A sheet of strands with loops along its edges poses a mixed chemical problem, because hydrophobic side chains lie right beside charged ones. A binder has to cover the first kind without burying the second unpaired. Here that surface belongs to a thioesterase from Hyphomicrobium sp., and the binder is a helical minibinder of 93 residues.

Target sequence: MDPTQDNAARLPPGRIGRATSTVSEAQTAPRLGSGRAPVYGTPAMIALIEAAAVACVESELAKGQETLGVHVDVEHIAATPVGLTVTATAELIERNGRKLLFSVVVHDEREVIGRGRHTRIIVDSARFRAKAEAKRNG

Starting binder sequence: MSFRERVAALLAKFRRKVRELAENGADLRDLLRIFREFDRESDPLEEEAEASGDRDLIRAVYRLYREFMRMLQRLIALVVKRNAARNGRPPAF

The two are predicted to dock like this:
Amino acid sequence: MDPTQDNAARLPPGRIGRATSTVSEAQTAPRLGSGRAPVYGTPAMIALIEAAAVACVESELAKGQETLGVHVDVEHIAATPVGLTVTATAELIERNGRKLLFSVVVHDEREVIGRGRHTRIIVDSARFRAKAEAKRNG
Amino acid sequence: MSFRERVAALLAKFRRKVRELAENGADLRDLLRIFREFDRESDPLEEEAEASGDRDLIRAVYRLYREFMRMLQRLIALVVKRNAARNGRPPAF
Repeated sequence: MDPTQDNAARLPPGRIGRATSTVSEAQTAPRLGSGRAPVYGTPAMIALIEAAAVACVESELAKGQETLGVHVDVEHIAATPVGLTVTATAELIERNGRKLLFSVVVHDEREVIGRGRHTRIIVDSARFRAKAEAKRNG
Repeated sequence: MSFRERVAALLAKFRRKVRELAENGADLRDLLRIFREFDRESDPLEEEAEASGDRDLIRAVYRLYREFMRMLQRLIALVVKRNAARNGRPPAF
């Protein structure tokens, strides 16, 4: 039941979310399978970007809703060694119904290391999970 | 100055700083520095708007961040393009 409007209509552009992580050995390119250099892997940076986007909007979602990532278009610009802290900032720049578009910037302790765009879609968590689990039954 | 005038002044300041960085060959360290400076200077406006509960003030802070992030993204893209042109390639992982 949604007689007034969904919560997506109350997410104005300009909202910010952030996520921070200290680079671990498990987050390096060799450990993630994305390269040989012992530095922060791009897959880990993408996960941090998603966390920042979640932080940007989760307080405004209705009970039982979540967002899921559906598109990532980012550049990994500079390397970060194990032990440094990385931070992603996600700004909500557009809403189109249940679709949310984010502008993202990532930096470590020294410099900007990443930038780009990310798209998420608002879903009902129980319905989505049930649909995904049903795939087991063929 | 009114809240809106303080927001406008901050945005004007950072428009000038971004322009200067673009013209003077900024690097990725400069970009982190300006991002942190913006965060530090916008924090009091954000805190004031949130404490007020005034939706117009909160929206003004959202607009401030939106405008700054747009400028920052464009500046980052410029620096990356310049680095590629100088035989420096962005790292790939």

Every structure and every effect reported here comes from a computed prediction, and none is measured.

The starting binder meets the target mainly through helix 2 and helix 3, with its terminal F93 also reaching the surface. A script chooses the mutations, all in the binder. Each step is made on the working design, the highest ranked so far, and compared with it.

Step 1 logs L28Q+L32F+I76E. Predicted affinity for the target: sharply worsened. Binder L28 ordinarily rests on target I77 and E111, L32 on target H107, R110 and E111, and I76 on target V105, V112 and R115. The variant has no reliable pose. Two hydrophobic contacts turn polar and a third grows bulkier, and the blame cannot be divided.

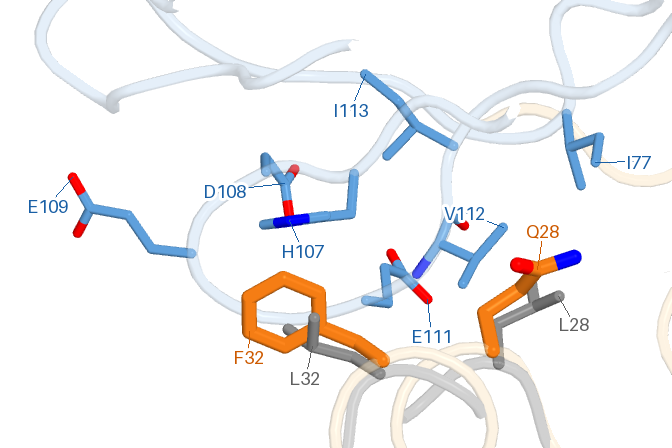
L32F and L28Q overlaid on the earlier pose near target I77, H107, E111 and V112, with old side chains gray, new ones orange and target residues blue. Only one of the repeated predictions is pictured each time, with dashes for its possible hydrogen bonds; the text follows the consensus of the predictions, so the two can differ.

In step 2, L32E+R66K+P90I is annotated as strongly affinity-lowering in the prediction. No dependable complex emerges. L32E would set an acid beside target E111, R66K alters a helix 3 contact with target P13, E91 and I93, and P90I changes a loop residue that only grazes target I77. Repulsion at 32 is plausible but not isolated.

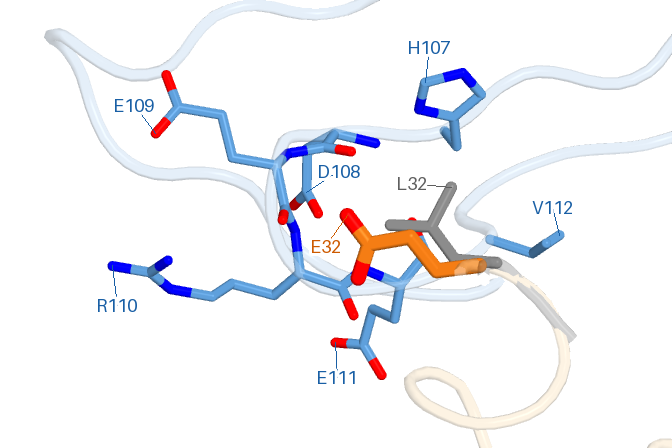
L32E overlaid on the earlier pose beside target H107, R110 and E111.

Step 3 engineers in R66K alone, and the target is expected to find the binder a far looser partner. Arginine lies against target P13 and E91 and hydrogen bonds to the backbone of target I93. Lysine keeps the charge, yet the model cannot place the binder with confidence. The flat guanidinium group probably offers packing and bonding geometry that an amine lacks. This mutation alone could account for step 2.

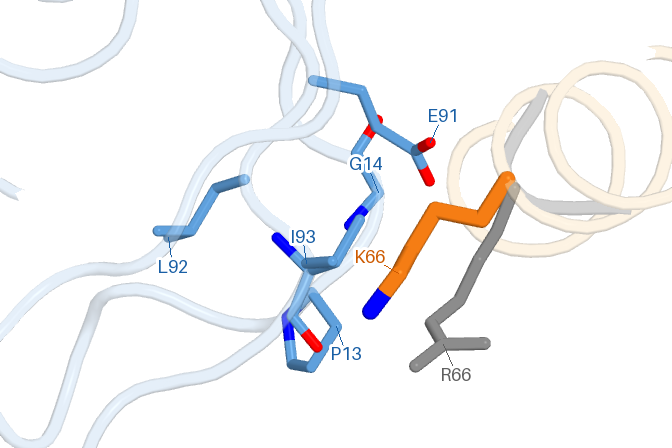
R66K overlaid on the earlier pose near target P13, E91 and I93.

Model output for step 4, L31F+F35D+Y65F: severely impaired binding. Binder L31 starts on target V112, F35 on target T89, V105 and H107, and Y65 on target I16; afterward the pose is uncertain. Replacing the F35 ring with a short acid looks costly on a partly hydrophobic patch, though the other mutations may contribute.

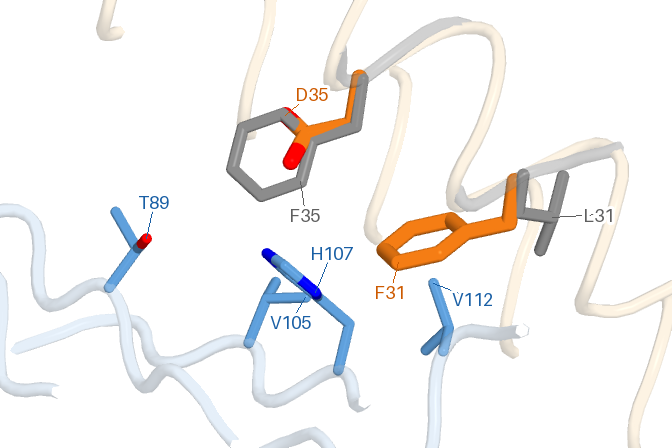
F35D and L31F overlaid on the earlier pose near target T89, V105, H107 and V112.

With L28V in step 5, the modelled complex seems more loosely bound. Valine keeps the backbone hydrogen bond to target V112 and the contact with target E111, but no longer reaches target I77. Elsewhere, binder R66 loses its bond to target I93, while binder I76 and F93 leave target V112 and V39, respectively. Leucine's extra length apparently helps seat the whole interface.

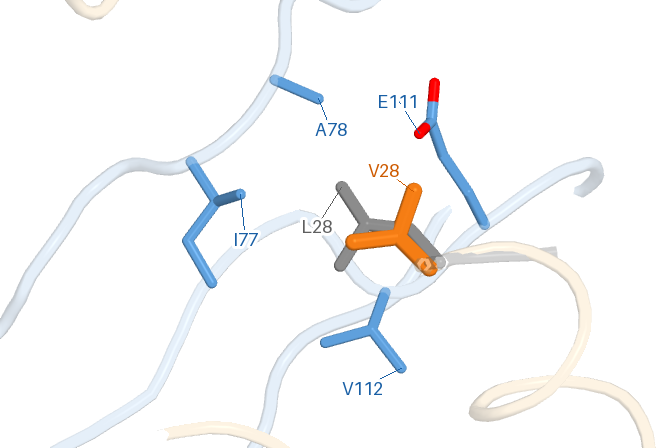
L28V among target I77, A78, E111 and V112.

Step 6 logs L28D. Predicted affinity: greatly worsened. Aspartate still touches target E111, bringing two negative charges together, and both the packing on target I77 and the backbone bond to target V112 disappear. Repulsion on top of lost packing may explain why it fares worse than valine.

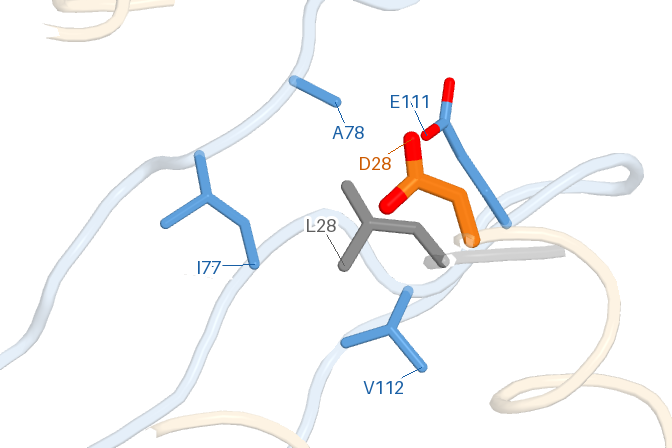
L28D among target I77, A78, E111 and V112.

In step 7, R29A is annotated as roughly affinity-preserving in the prediction. Arginine and alanine alike only skim target R110 and E111, so this helix 2 side chain seems to contribute little. The starting binder remains the working design.

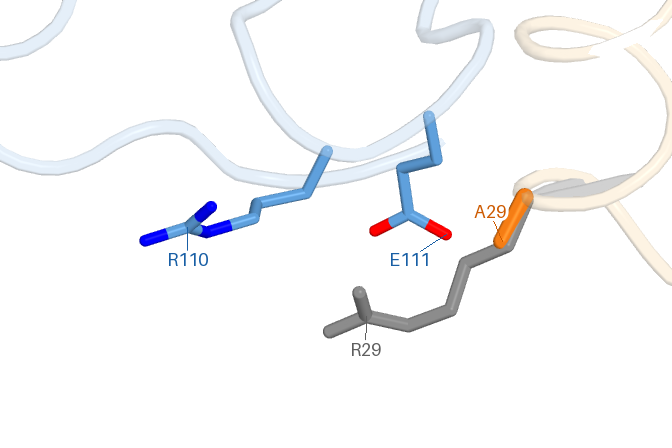
R29A near target R110 and E111.

Step 8 engineers in L72I+I76E+F93L, and the target should find this a much looser partner, according to the model. Binder L72 has only a glancing contact with target V105, while F93 lies on target V39, H76 and A79. The variant finds no trustworthy pose. As in step 1, I76E would put a charge against target V105 and V112, which makes it a suspect, but again it is not alone.

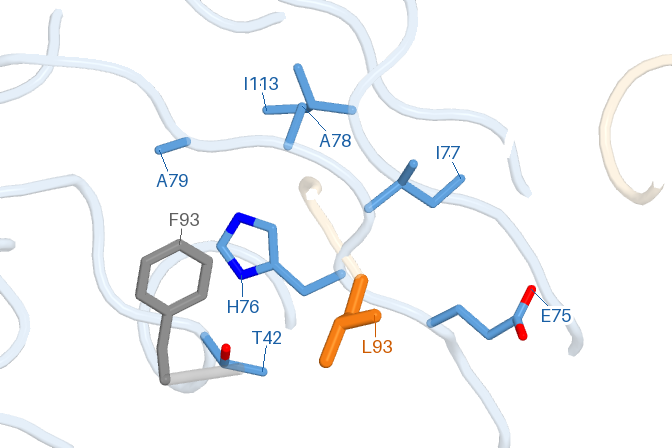
F93L overlaid on the earlier pose near target H76, I77, A78 and A79.

Model output for step 9, R66H: improved binding. Histidine keeps the packing on target P13 and E91 and adds packing on target I93. It trades arginine's bond to the I93 backbone for a hydrogen bond to target E91. Like arginine and unlike lysine, it presents a flat group that can donate hydrogen bonds, and the compact ring may fit more snugly. R66H is carried into the working design.

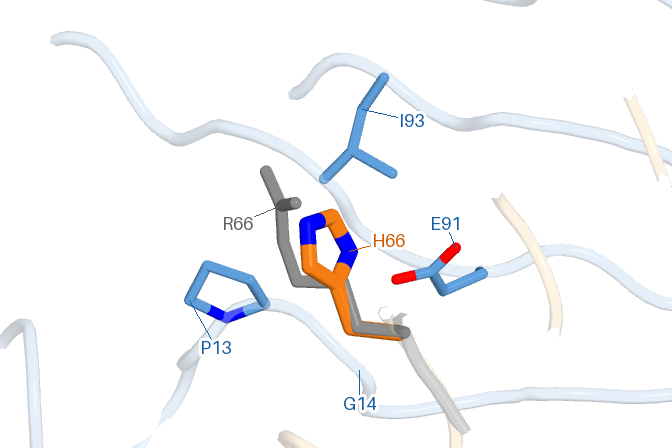
R66H among target P13, G14, E91 and I93.

With R36L+Y65F+F93Y in step 10, the modelled complex seems about as tightly bound. Binder position 36 stays marginal, near target H107. F65 gives up the hydrogen bond that Y65 makes to target R18 in the working design, but adds target G14 to its packing on I16. Binder Y93 leaves target I77 and bonds to the backbone of target A79, and binder F35 slips off target V105. Gains and losses may cancel, and the mutations are not kept.

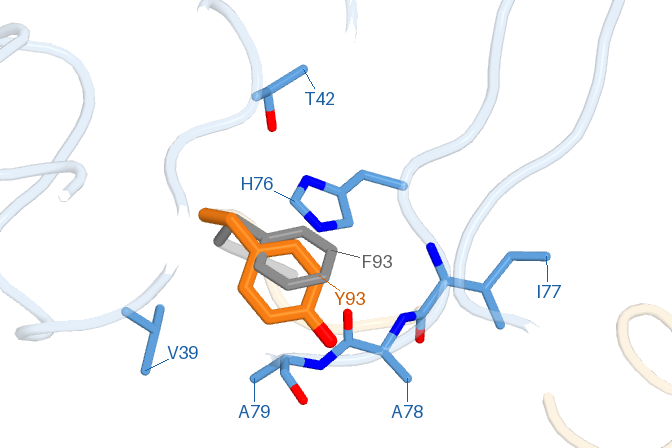
F93Y near target H76, I77, A78 and A79.

Step 11 logs H66N. Predicted affinity: sharply worsened. Histidine's contacts with target P13, E91 and I93 give way to an uncertain pose. Asparagine can donate hydrogen bonds too, so that ability is apparently insufficient. The position seems to need a flat group with more surface and reach than a short amide provides.

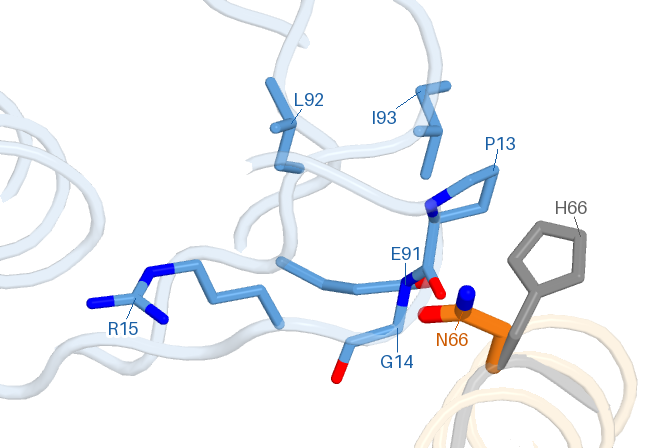
H66N overlaid on the earlier pose near target P13, E91 and I93.

In step 12, D39N+Y65F+M69E is annotated as strongly affinity-lowering in the prediction. The binder has no convincing placement. D39N and Y65F remove, respectively, the salt bridge and the hydrogen bond to target R18. M69E puts an acid where methionine lies on target E91 and V105. Since Y65F is tolerated in step 10, the charge changes are the likelier causes, though neither is tested separately.

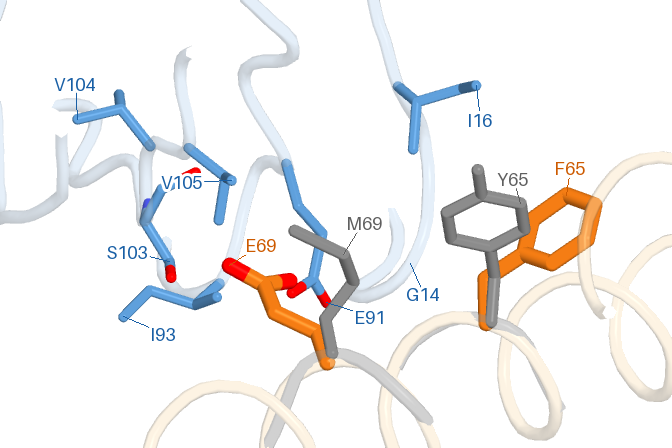
M69E and Y65F overlaid on the earlier pose near target I16, E91 and V105.

Step 13 engineers in R36K+Y65I+F93Y, and the target is expected to find the binder a tighter partner. Binder K36 only brushes target H107. I65 packs on target G14 and I16, without tyrosine's bond to target R18. Binder Y93 has no stable contact where phenylalanine lay along target H76 to A79, and binder M69 leaves target V105. These contacts do not explain the gain, and no single mutation can be credited. All three enter the working design.

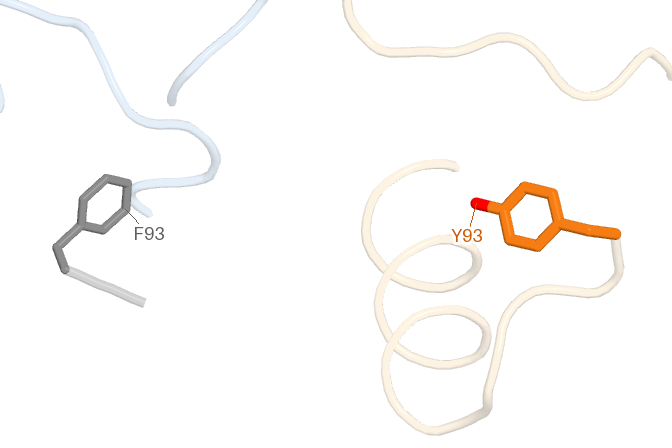
F93Y with the old binder overlaid on the new pose and no target residue close enough to draw.

Model output for step 14, N24G: essentially unaltered binding. This binder loop position makes no lasting contact with either side chain. Binder Y93 now packs on target I77 and bonds to its backbone without evident benefit, suggesting that the tail's contacts count for little. N24G is not kept.

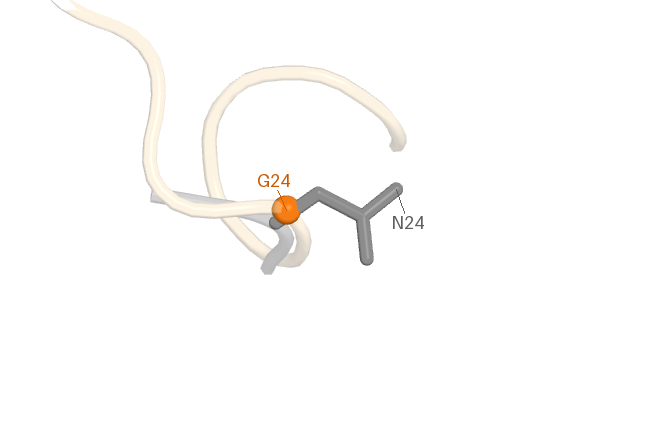
N24G, with no target residue close enough to draw.

With Y62V in step 15, the modelled complex seems far more loosely bound. Tyrosine spans target P12 and G14, whereas valine reaches only G14. Binder I65 also loses target G14, and binder H66 loses its packing on target P13 and E91. A new contact between binder L28 and target V112 does not compensate. The large ring probably holds this stretch of helix 3 in place.

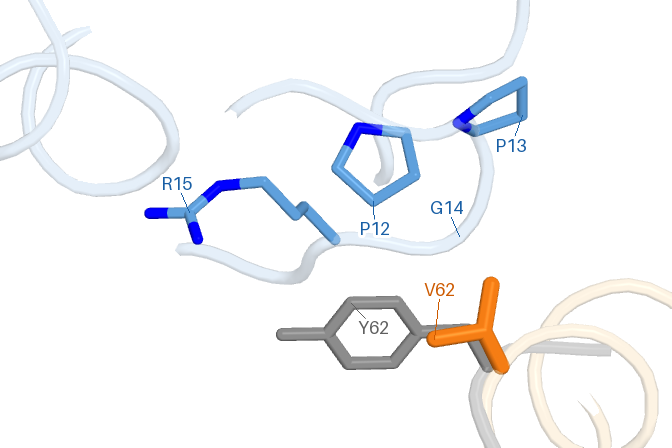
Y62V beside target P12, P13, G14 and R15.

Step 16 logs R29D+L32S+F35S. Predicted affinity: greatly worsened. No credible pose remains. The serines strip helix 2 of the bulk that covers target T89, V105, H107, R110 and E111, while D29 adds an acid near target E111. Lost packing is the likely cause, although the individual shares are unknown.

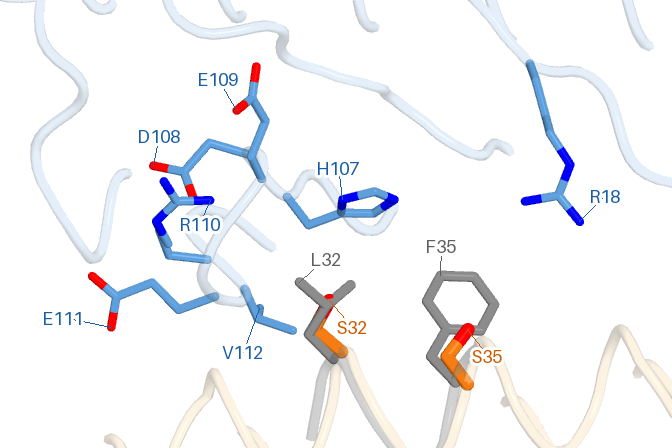
L32S and F35S overlaid on the earlier pose near target R18, H107, R110 and E111.

In step 17, F35Y+M69F+R89P is annotated as affinity-lowering in the prediction. Binder Y35 gains hydrogen bonds to target R18 and T89 and still packs on T89 and H107, but leaves target V105. Binder F69 extends methionine's contact with target E91 to target T89 and V105, while binder I65 loses target I16. Binder loop position 89 stays out of steady contact. The added contacts bring no net benefit.

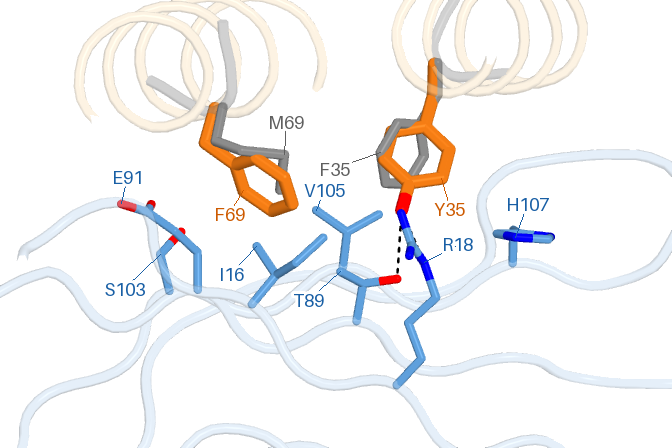
F35Y and M69F among target I16, R18, T89, E91, V105 and H107.

Step 18 engineers in F35Y alone, and the target is expected to find the binder a looser partner. Tyrosine again bonds to target R18 and T89, but of phenylalanine's packing on target T89, V105 and H107, only H107 remains. Accommodating the hydroxyl seems to draw the ring off its hydrophobic seat, at a cost the new bonds do not repay. This mutation could suffice to explain step 17.

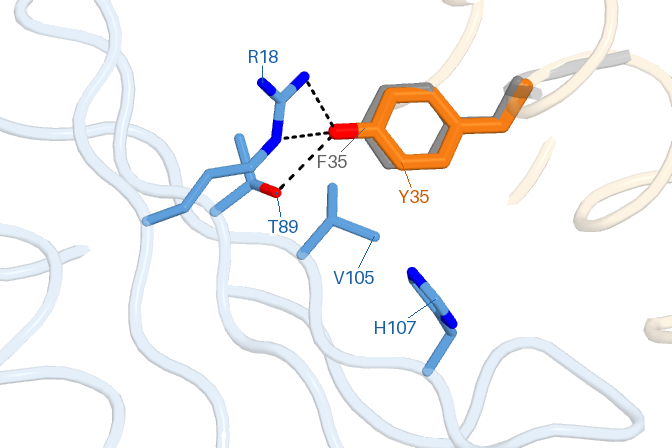
F35Y among target R18, T89, V105 and H107.

Model output for step 19, I76K: severely impaired binding. Isoleucine sits on target V105, V112 and R115, and with lysine no reliable pose is found. A positive charge would face two valines and an arginine. Both variants containing I76E also fare badly, consistent with a position that needs hydrocarbon and accepts neither charge.

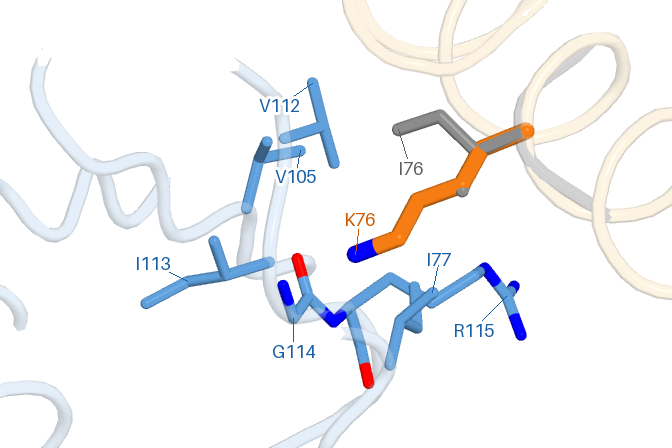
I76K overlaid on the earlier pose near target V105, V112 and R115.

The best design overall is the one from step 13, R36K+Y65I+R66H+F93Y relative to the start. It is predicted to bind better than the starting binder, and its interface is modelled with confidence.

Final binder sequence: MSFRERVAALLAKFRRKVRELAENGADLRDLLRIFKEFDRESDPLEEEAEASGDRDLIRAVYRLIHEFMRMLQRLIALVVKRNAARNGRPPAY

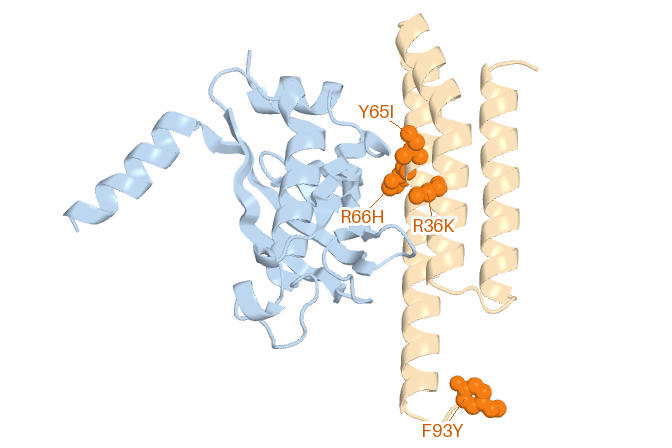
The whole final complex, with the target pale blue, the binder pale orange and the side chains that differ from the start as orange spheres.

For this target, the predictions favor well-fitted hydrophobic side chains supported by selected polar contacts. On binder helix 2, they favor leucine at 28, long enough to reach target I77 while its backbone bonds to target V112, and phenylalanine at 35 over target T89, V105 and H107. Binder L32 and the salt bridge from binder D39 to target R18 also seem worth keeping, though both are changed only alongside other mutations.

On helix 3, they favor a large ring at 62 over target P12 and G14, histidine at 66 against target P13, E91 and I93, and isoleucine at 76 on target V105 and V112. Position 65 can do without tyrosine's hydroxyl if it packs on target G14 and I16. Binder Q73 bonds to target S103, R115 and the V104 backbone, and binder V80 packs on target I77, but neither is tested. Binder positions 24, 29, 36 and 93 appear more forgiving.

The predictions disfavor smaller side chains at 28 and 62, lysine or asparagine at 66, and charge at 76. They also count against acids facing target E111 or E91, most directly at binder position 28, and against trading the packing at 35 for extra hydrogen bonds.